Single and paired edits to a nanobody against a Paenibacillus DUF2508 family protein

A helical surface that mixes charged and nonpolar side chains poses a chemical problem: a binder must bury the nonpolar groups without depriving nearby charges of water or a partner. Here that surface belongs to a DUF2508 family protein from Paenibacillus, possibly one domain of it, and the binder is a 125-residue nanobody (VHH). All structures and outcomes are computed, and none has been confirmed by experiment.

Target sequence: MMTIWYSKKLRNQLRKERIRSELHAEIIEGVRLAHADWLRAQRMFEEAVGKDQVDYAIFLLEAAELNYQIQLKRAKQANVHRPDYDNDGEESGGAEGAATGEVL

Starting binder sequence: QVQLVESGGGSVQAGGSLRLSCVASGDTDSILYMGWFRQAPGKEREGVAALTTVIVETYYADSVKGRFTVSLDNAKNTVYLQMNSLKPEDTALYYCAASKRVVPRKLYPEQWDYWGQGTQVTVSA

Here is the predicted structure of the unmutated complex.
């Protein structure tokens, strides 16, 4: 009797944890996709030739920036971030993957 | 709203290392970017390194790549700059900066909203 009741409570707990984990993964992926789109829009802007192409690329770049900001805010509000380093603070995310940010 | 306090500056000989710290306080939940800038006498302020405060991505000026590492401790709202293989040309007043917005040109100072008071780094030959 107790075993069946305990198993149902455990399954419900595991289901809630799985749903939360899946939501966090969705948020993380959304940030990564928006970041990649923003980098691609930056390259399109750098390669644009002529006033019409530059004007169009500017709008695409601005939209990609806003979407990336929206995804970062969503992640921050959901408290979705990598576990921080212990007290010494080393081993941050990614020695590289940095866009060549200064080009902007 | 957001206050930034740098520490860890000092004097060191060329080839040495220093670690800068910047503690953020106030409305820190809204900060999306933190970064480090520097200004040598008679020069314009320039970007050194930056990162996102969530799902961390890092960015570096070419002049410091491979020598400097930016990192974040979200629990303490603290960003660090580990500076290795220091050169006399790294001598500058180093500033911490923060932004509540996406910063398109992360290493351009005009796009950042919040600034610390600066900490001096001096590298002797």

Numbering is sequential along each chain and follows no antibody scheme. Residues belong to the binder unless marked as the target's. Each variant is made from, and compared with, the best design so far, called the current lead. The first lead is the starting design, which has no reliably modelled binding pose.

Variant 1. With Y108F in CDR3, the predicted interface is about equal to that of the current lead. The edit removes a ring hydroxyl, but neither design docks convincingly, so no contact can be assigned to either side chain. The edit is not kept.

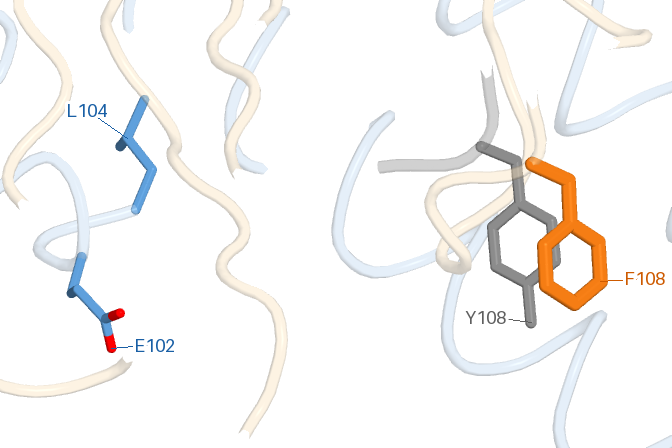
Y108F with target E102 and L104, showing the old side chain in gray, the new one in orange and target residues in blue. Each close-up shows one of several predicted models, with close polar atoms joined by dashes; a bond that most other predictions lack is treated as absent in the text.

Variant 2. Carrying I55E/E57N in CDR2, the nanobody is predicted to bind more weakly than the current lead. A nonpolar side chain becomes acidic and a nearby acid becomes a neutral amide. With no dependable pose, contacts cannot explain the decline, and both edits are dropped.

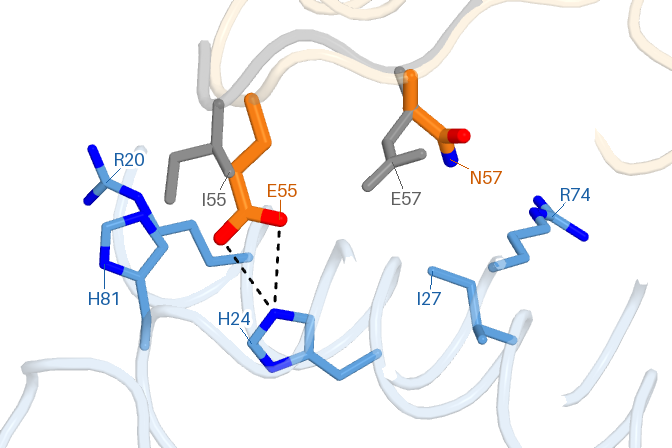
I55E/E57N with target R20, H24, I27, R74 and H81, the old binder laid onto the new pose.

Variant 3. L32F in CDR1, set against the current lead, is computed to be weaker. An aromatic ring replaces a branched aliphatic side chain, but placement remains too uncertain to suggest a cause. L32 stays.

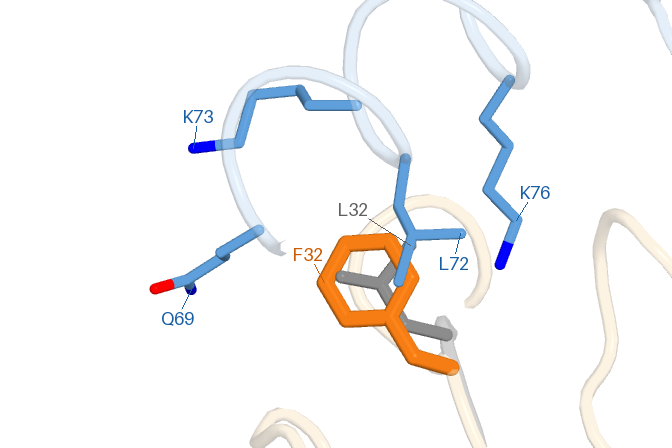
L32F with target Q69, L72, K73 and K76.

Variant 4. The predicted interface for V54P/V56F in CDR2 is far better than that of the current lead. A well-defined pose now appears, with P54 resting on target A75, K76 and H81. F56 packs against target I28, V31, A75, V80, H81 and R82, and also forms a backbone hydrogen bond with that arginine. Proline probably restrains the loop while the phenyl ring fills a largely nonpolar patch, although this pair cannot apportion the credit. Both edits enter the lead.

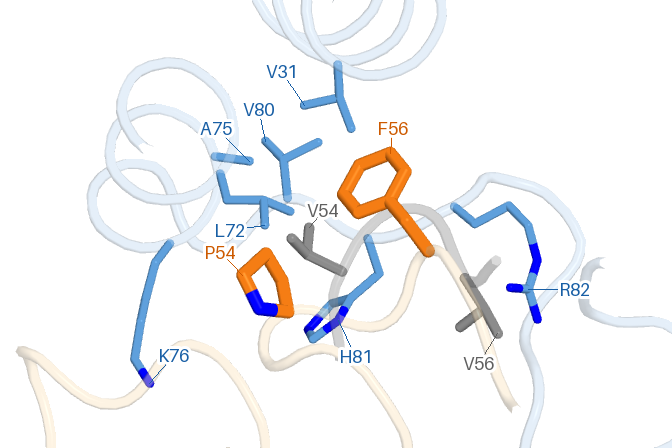
V54P/V56F with target V31, L72, A75, K76, V80, H81 and R82.

Variant 5. With F56L/V102L, in CDR2 and CDR3, the nanobody is expected to be a far weaker binder than the current lead. The defined pose disappears. In the lead, F56 covers its patch while V102 packs on target W38, E65, Y68 and Q69, with a backbone hydrogen bond to the glutamine. Two extensive sets of contacts are altered at once, so either edit could be responsible. Neither is kept.

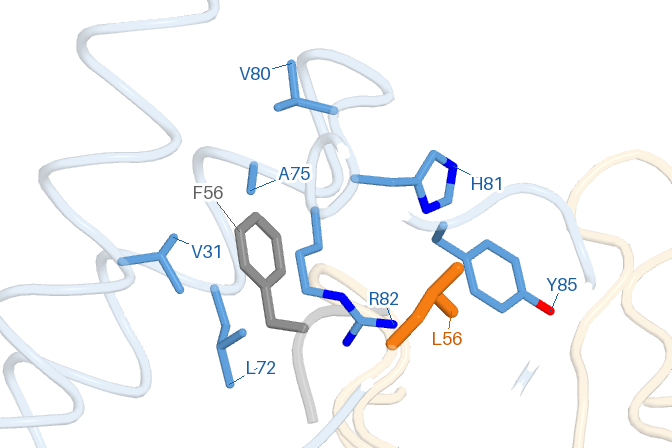
F56L with target V31, L72, A75, V80, H81, R82 and Y85, the variant laid onto the earlier design's pose.

Variant 6. F56W is modelled as weaker than the current lead. Tryptophan keeps target I28, V31 and R82, including the backbone hydrogen bond, and reaches target R32, but leaves target A75, V80 and H81. The pose shifts, giving E57 hydrogen bonds to target H35 and Y68 while V102 loses target E65 and P104 loses target W38. The larger indole apparently cannot sit where the phenyl ring does, and F56 stays.

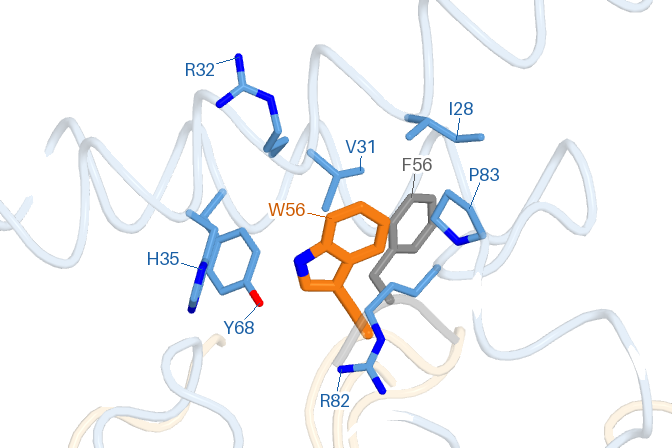
F56W with target I28, V31, R32, H35, Y68, R82 and P83.

Variant 7. For P54M, the computed interface is much worse than that of the current lead. Proline lies against target A75, K76 and H81, whereas the methionine variant finds no reliable pose. A long, flexible side chain plausibly fails to reproduce the ring's compact shape and backbone restraint. P54 is retained.

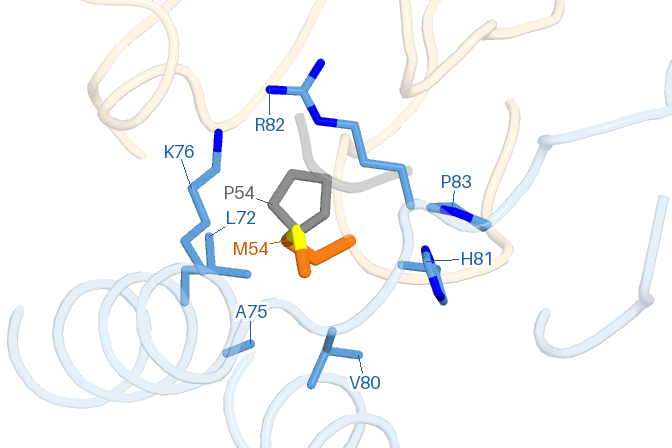
P54M with target L72, A75, K76, V80, H81, R82 and P83.

Variant 8. Bearing F56M/P104T, in CDR2 and CDR3, the nanobody is predicted to bind far more weakly than the current lead. Of the phenylalanine's partners, M56 keeps only target H81. T104 still meets target W38 but loses target V103. In the shifted pose, P54 leaves target H81 and I55 loses its backbone-to-backbone hydrogen bond with target R82. The losses center on CDR2, but the two edits are not separated, and both are discarded.

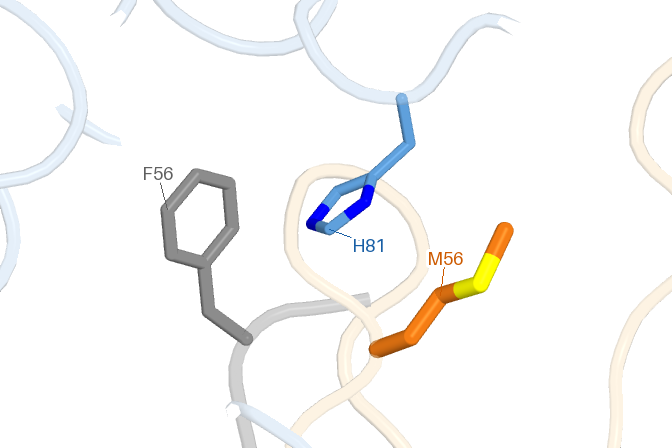
F56M with target H81, the old binder laid onto the new pose.

Variant 9. I55V and the current lead come out about equivalent in prediction. Despite a shift in pose, valine keeps the backbone hydrogen bonds to target H81 and R82 and the packing on target Y85. Position 55 seems to work largely through its main chain, which a slightly smaller β-branched residue can present equally well. The lead is unchanged.

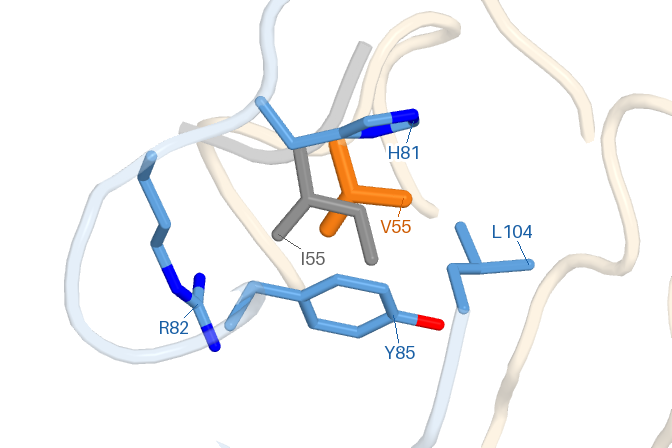
I55V with target H81, R82, Y85 and L104.

Variant 10. The modelled interface with Y59L in CDR2 roughly matches that of the current lead. Tyrosine only grazes target H35, while leucine packs on target T100. As the pose moves, E57 gains hydrogen bonds to target H35 and Y68, and P104 loses target W38. These exchanges may offset one another, and the edit is not adopted.

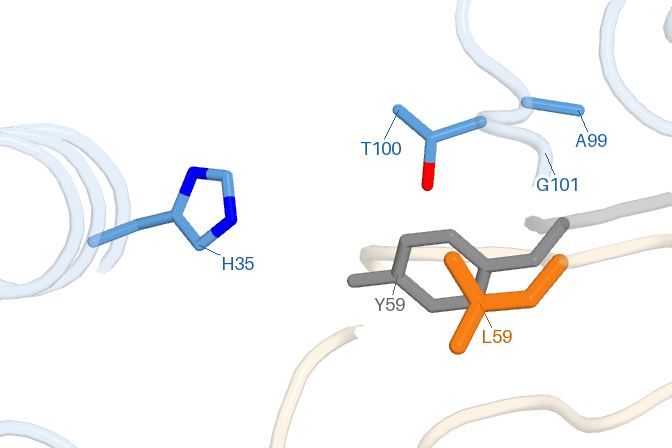
Y59L with target H35, A99, T100 and G101.

Variant 11. Carrying P104R in CDR3, the nanobody is predicted to be a stronger binder than the current lead. Proline contacts target W38 and V103. In an adjusted pose, arginine packs on target W38, Q42, L61 and L104 and forms a salt bridge with target E65. It appears to suit this mixed surface by laying its aliphatic stem along nonpolar groups and pairing its positive tip with the acid. P104R joins the lead.

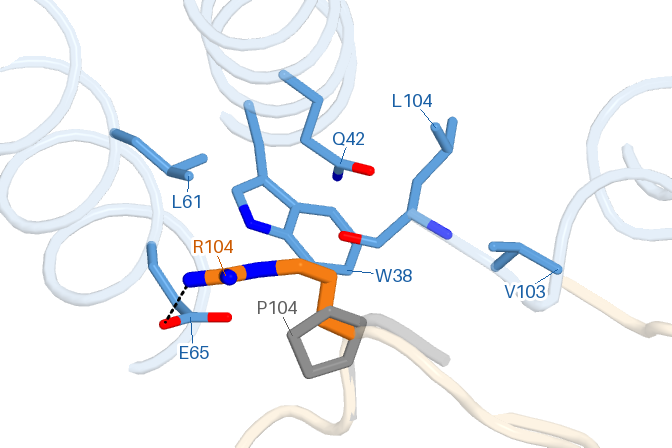
P104R with target W38, Q42, L61, E65, V103 and L104.

Variant 12. R104L, relative to the current lead, is computed to be far weaker. The pose shifts, and leucine keeps target W38 and Q42 but loses target L61, target L104 and the salt bridge to target E65. Nonpolar packing alone seems insufficient without arginine's reach and charge, so R104 stays.

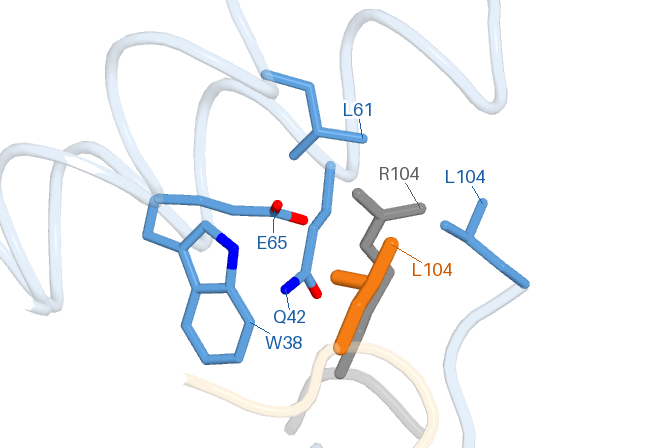
R104L with target W38, Q42, L61, E65 and L104.

Variant 13. With F56N, the predicted interface falls far below that of the current lead. Asparagine makes no persistent contact with the target. In the altered pose, T52 loses target L72, P54 trades target H81 for target L72, and I55 loses its backbone bond to target R82. A small polar amide is probably a poor match for the patch that phenylalanine covers, and the edit is rejected.

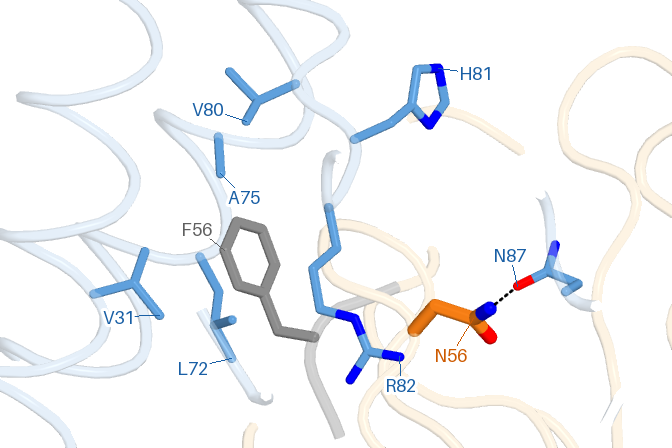
F56N with target V31, L72, A75, V80, H81, R82 and N87.

Variant 14. With K106V in CDR3, the nanobody is expected to bind more strongly than the current lead. Lysine packs on target W38, yet valine has no lasting target contact. The pose shifts so that P54 gains target L72, I55 makes a backbone hydrogen bond to target H81, and framework N74 packs on that histidine, while R104 leaves target Q42. The benefit is therefore likely indirect, perhaps from better seating of CDR2. K106V is carried forward.

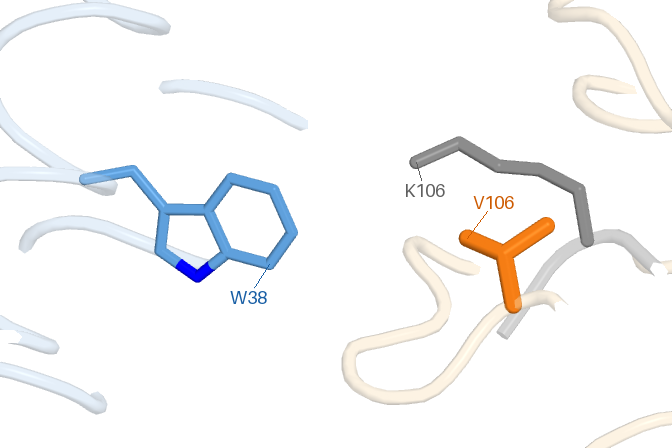
K106V with target W38.

Variant 15. F56G is weaker than the current lead by prediction. Glycine gives up the ring's packing and merely brushes target H81. In the new pose I55 reaches target V31 and E57 hydrogen-bonds to target Y68, but T53 and I55 lose their backbone bonds to target K76 and H81, respectively. The contacts do not clearly explain why deleting the side chain costs less than asparagine did in the previous lead. F56 is kept.

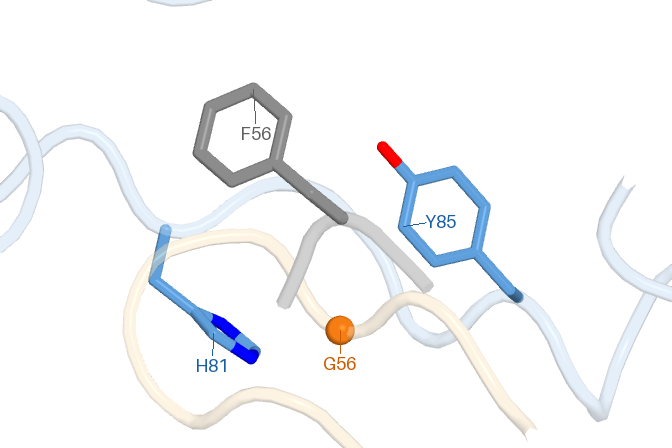
F56G with target H81 and Y85, the old binder laid onto the new pose.

Variant 16. The computed interface for T58L in CDR2 is about level with that of the current lead. Threonine hardly meets target V103, whereas leucine packs on target Y85 and G89. The accompanying shift brings R105 onto target L104 but removes T28's backbone hydrogen bond to target K76 and P54's contact with target L72. Gains and losses may cancel, and the lead stands.

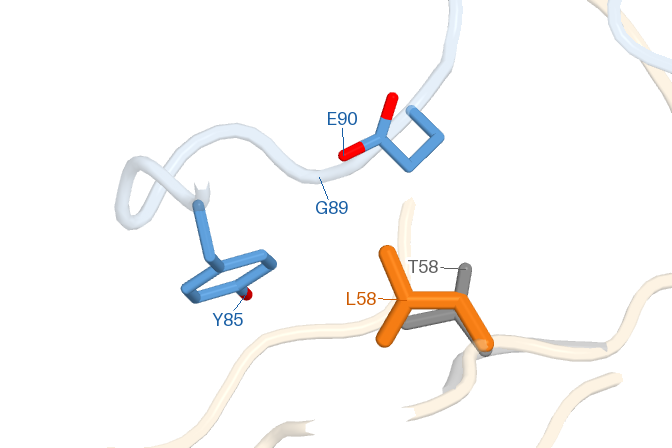
T58L with target Y85, G89 and E90, the old binder laid onto the new pose.

Variant 17. Carrying I55F, the nanobody is modelled as a far weaker binder than the current lead. I55 makes backbone hydrogen bonds to target H81 and R82, whereas the variant has no trustworthy pose. Since valine is tolerated here, the bulky ring or the loss of β-branching may disturb that backbone pairing. I55 stays.

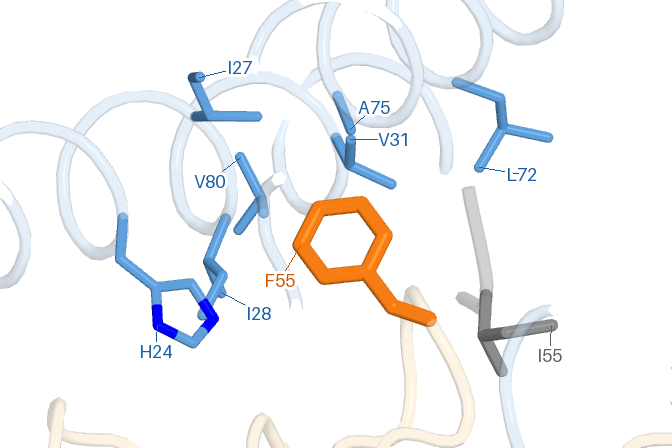
I55F with target H24, I27, I28, V31, L72, A75 and V80.

Variant 18. P54V, compared with the current lead, is predicted to be far weaker. This return to the starting residue keeps target L72, A75 and K76 but loses target H81. The pose shifts, T52 leaves target L72, and the backbone bonds from T53 to target K76 and from I55 to target H81 break. The reversion isolates a contribution from proline, which probably shapes the loop for its neighbors. The edit is not kept.

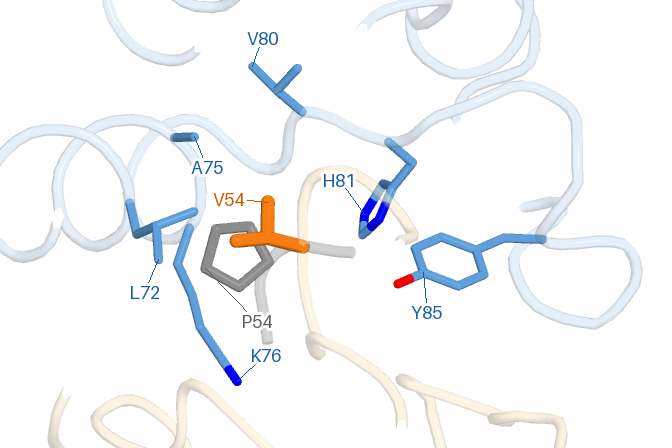
P54V with target L72, A75, K76, V80, H81 and Y85.

The best design overall is variant 14, which carries V54P/V56F/P104R/K106V. It has a confidently modelled interface and is predicted to bind far better than the start.

Final binder sequence: QVQLVESGGGSVQAGGSLRLSCVASGDTDSILYMGWFRQAPGKEREGVAALTTPIFETYYADSVKGRFTVSLDNAKNTVYLQMNSLKPEDTALYYCAASKRVVRRVLYPEQWDYWGQGTQVTVSA

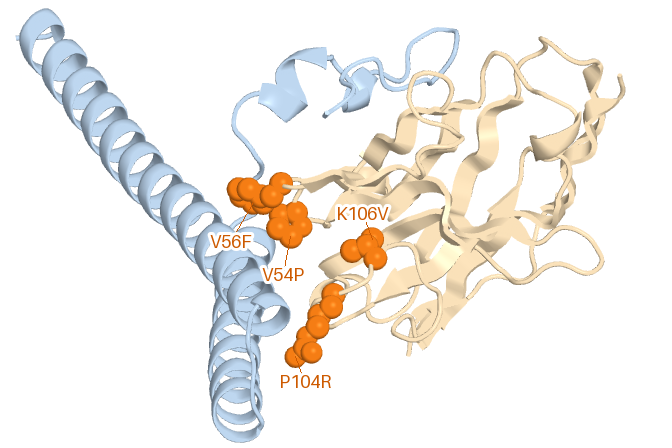
The whole final complex, with the target in pale blue, the binder in pale orange and side chains that differ from the start as orange spheres.

Against this target, the predictions favor a precisely shaped CDR2. They call for proline at 54 against target L72, A75, K76 and H81, and phenylalanine at 56 on the patch around target I28, V31, A75 and V80. Between them, isoleucine or valine at 55 leaves the backbone able to pair with target H81 and R82. In CDR3 they favor arginine at 104, packed on target W38 and L61 and paired with target E65, and valine over lysine at 106, apparently for indirect reasons. V102 and L32 add nonpolar packing along the helix bearing target Q69, while T28, I31 and T53 make backbone hydrogen bonds to target K76.

The predictions disfavor methionine or valine at 54, phenylalanine at 55, tryptophan, asparagine or glycine at 56, and leucine at 104. Leucine and methionine at 56 fare poorly too, but are seen only in paired edits. Leucine at 58 or 59 adds contacts without a predicted gain.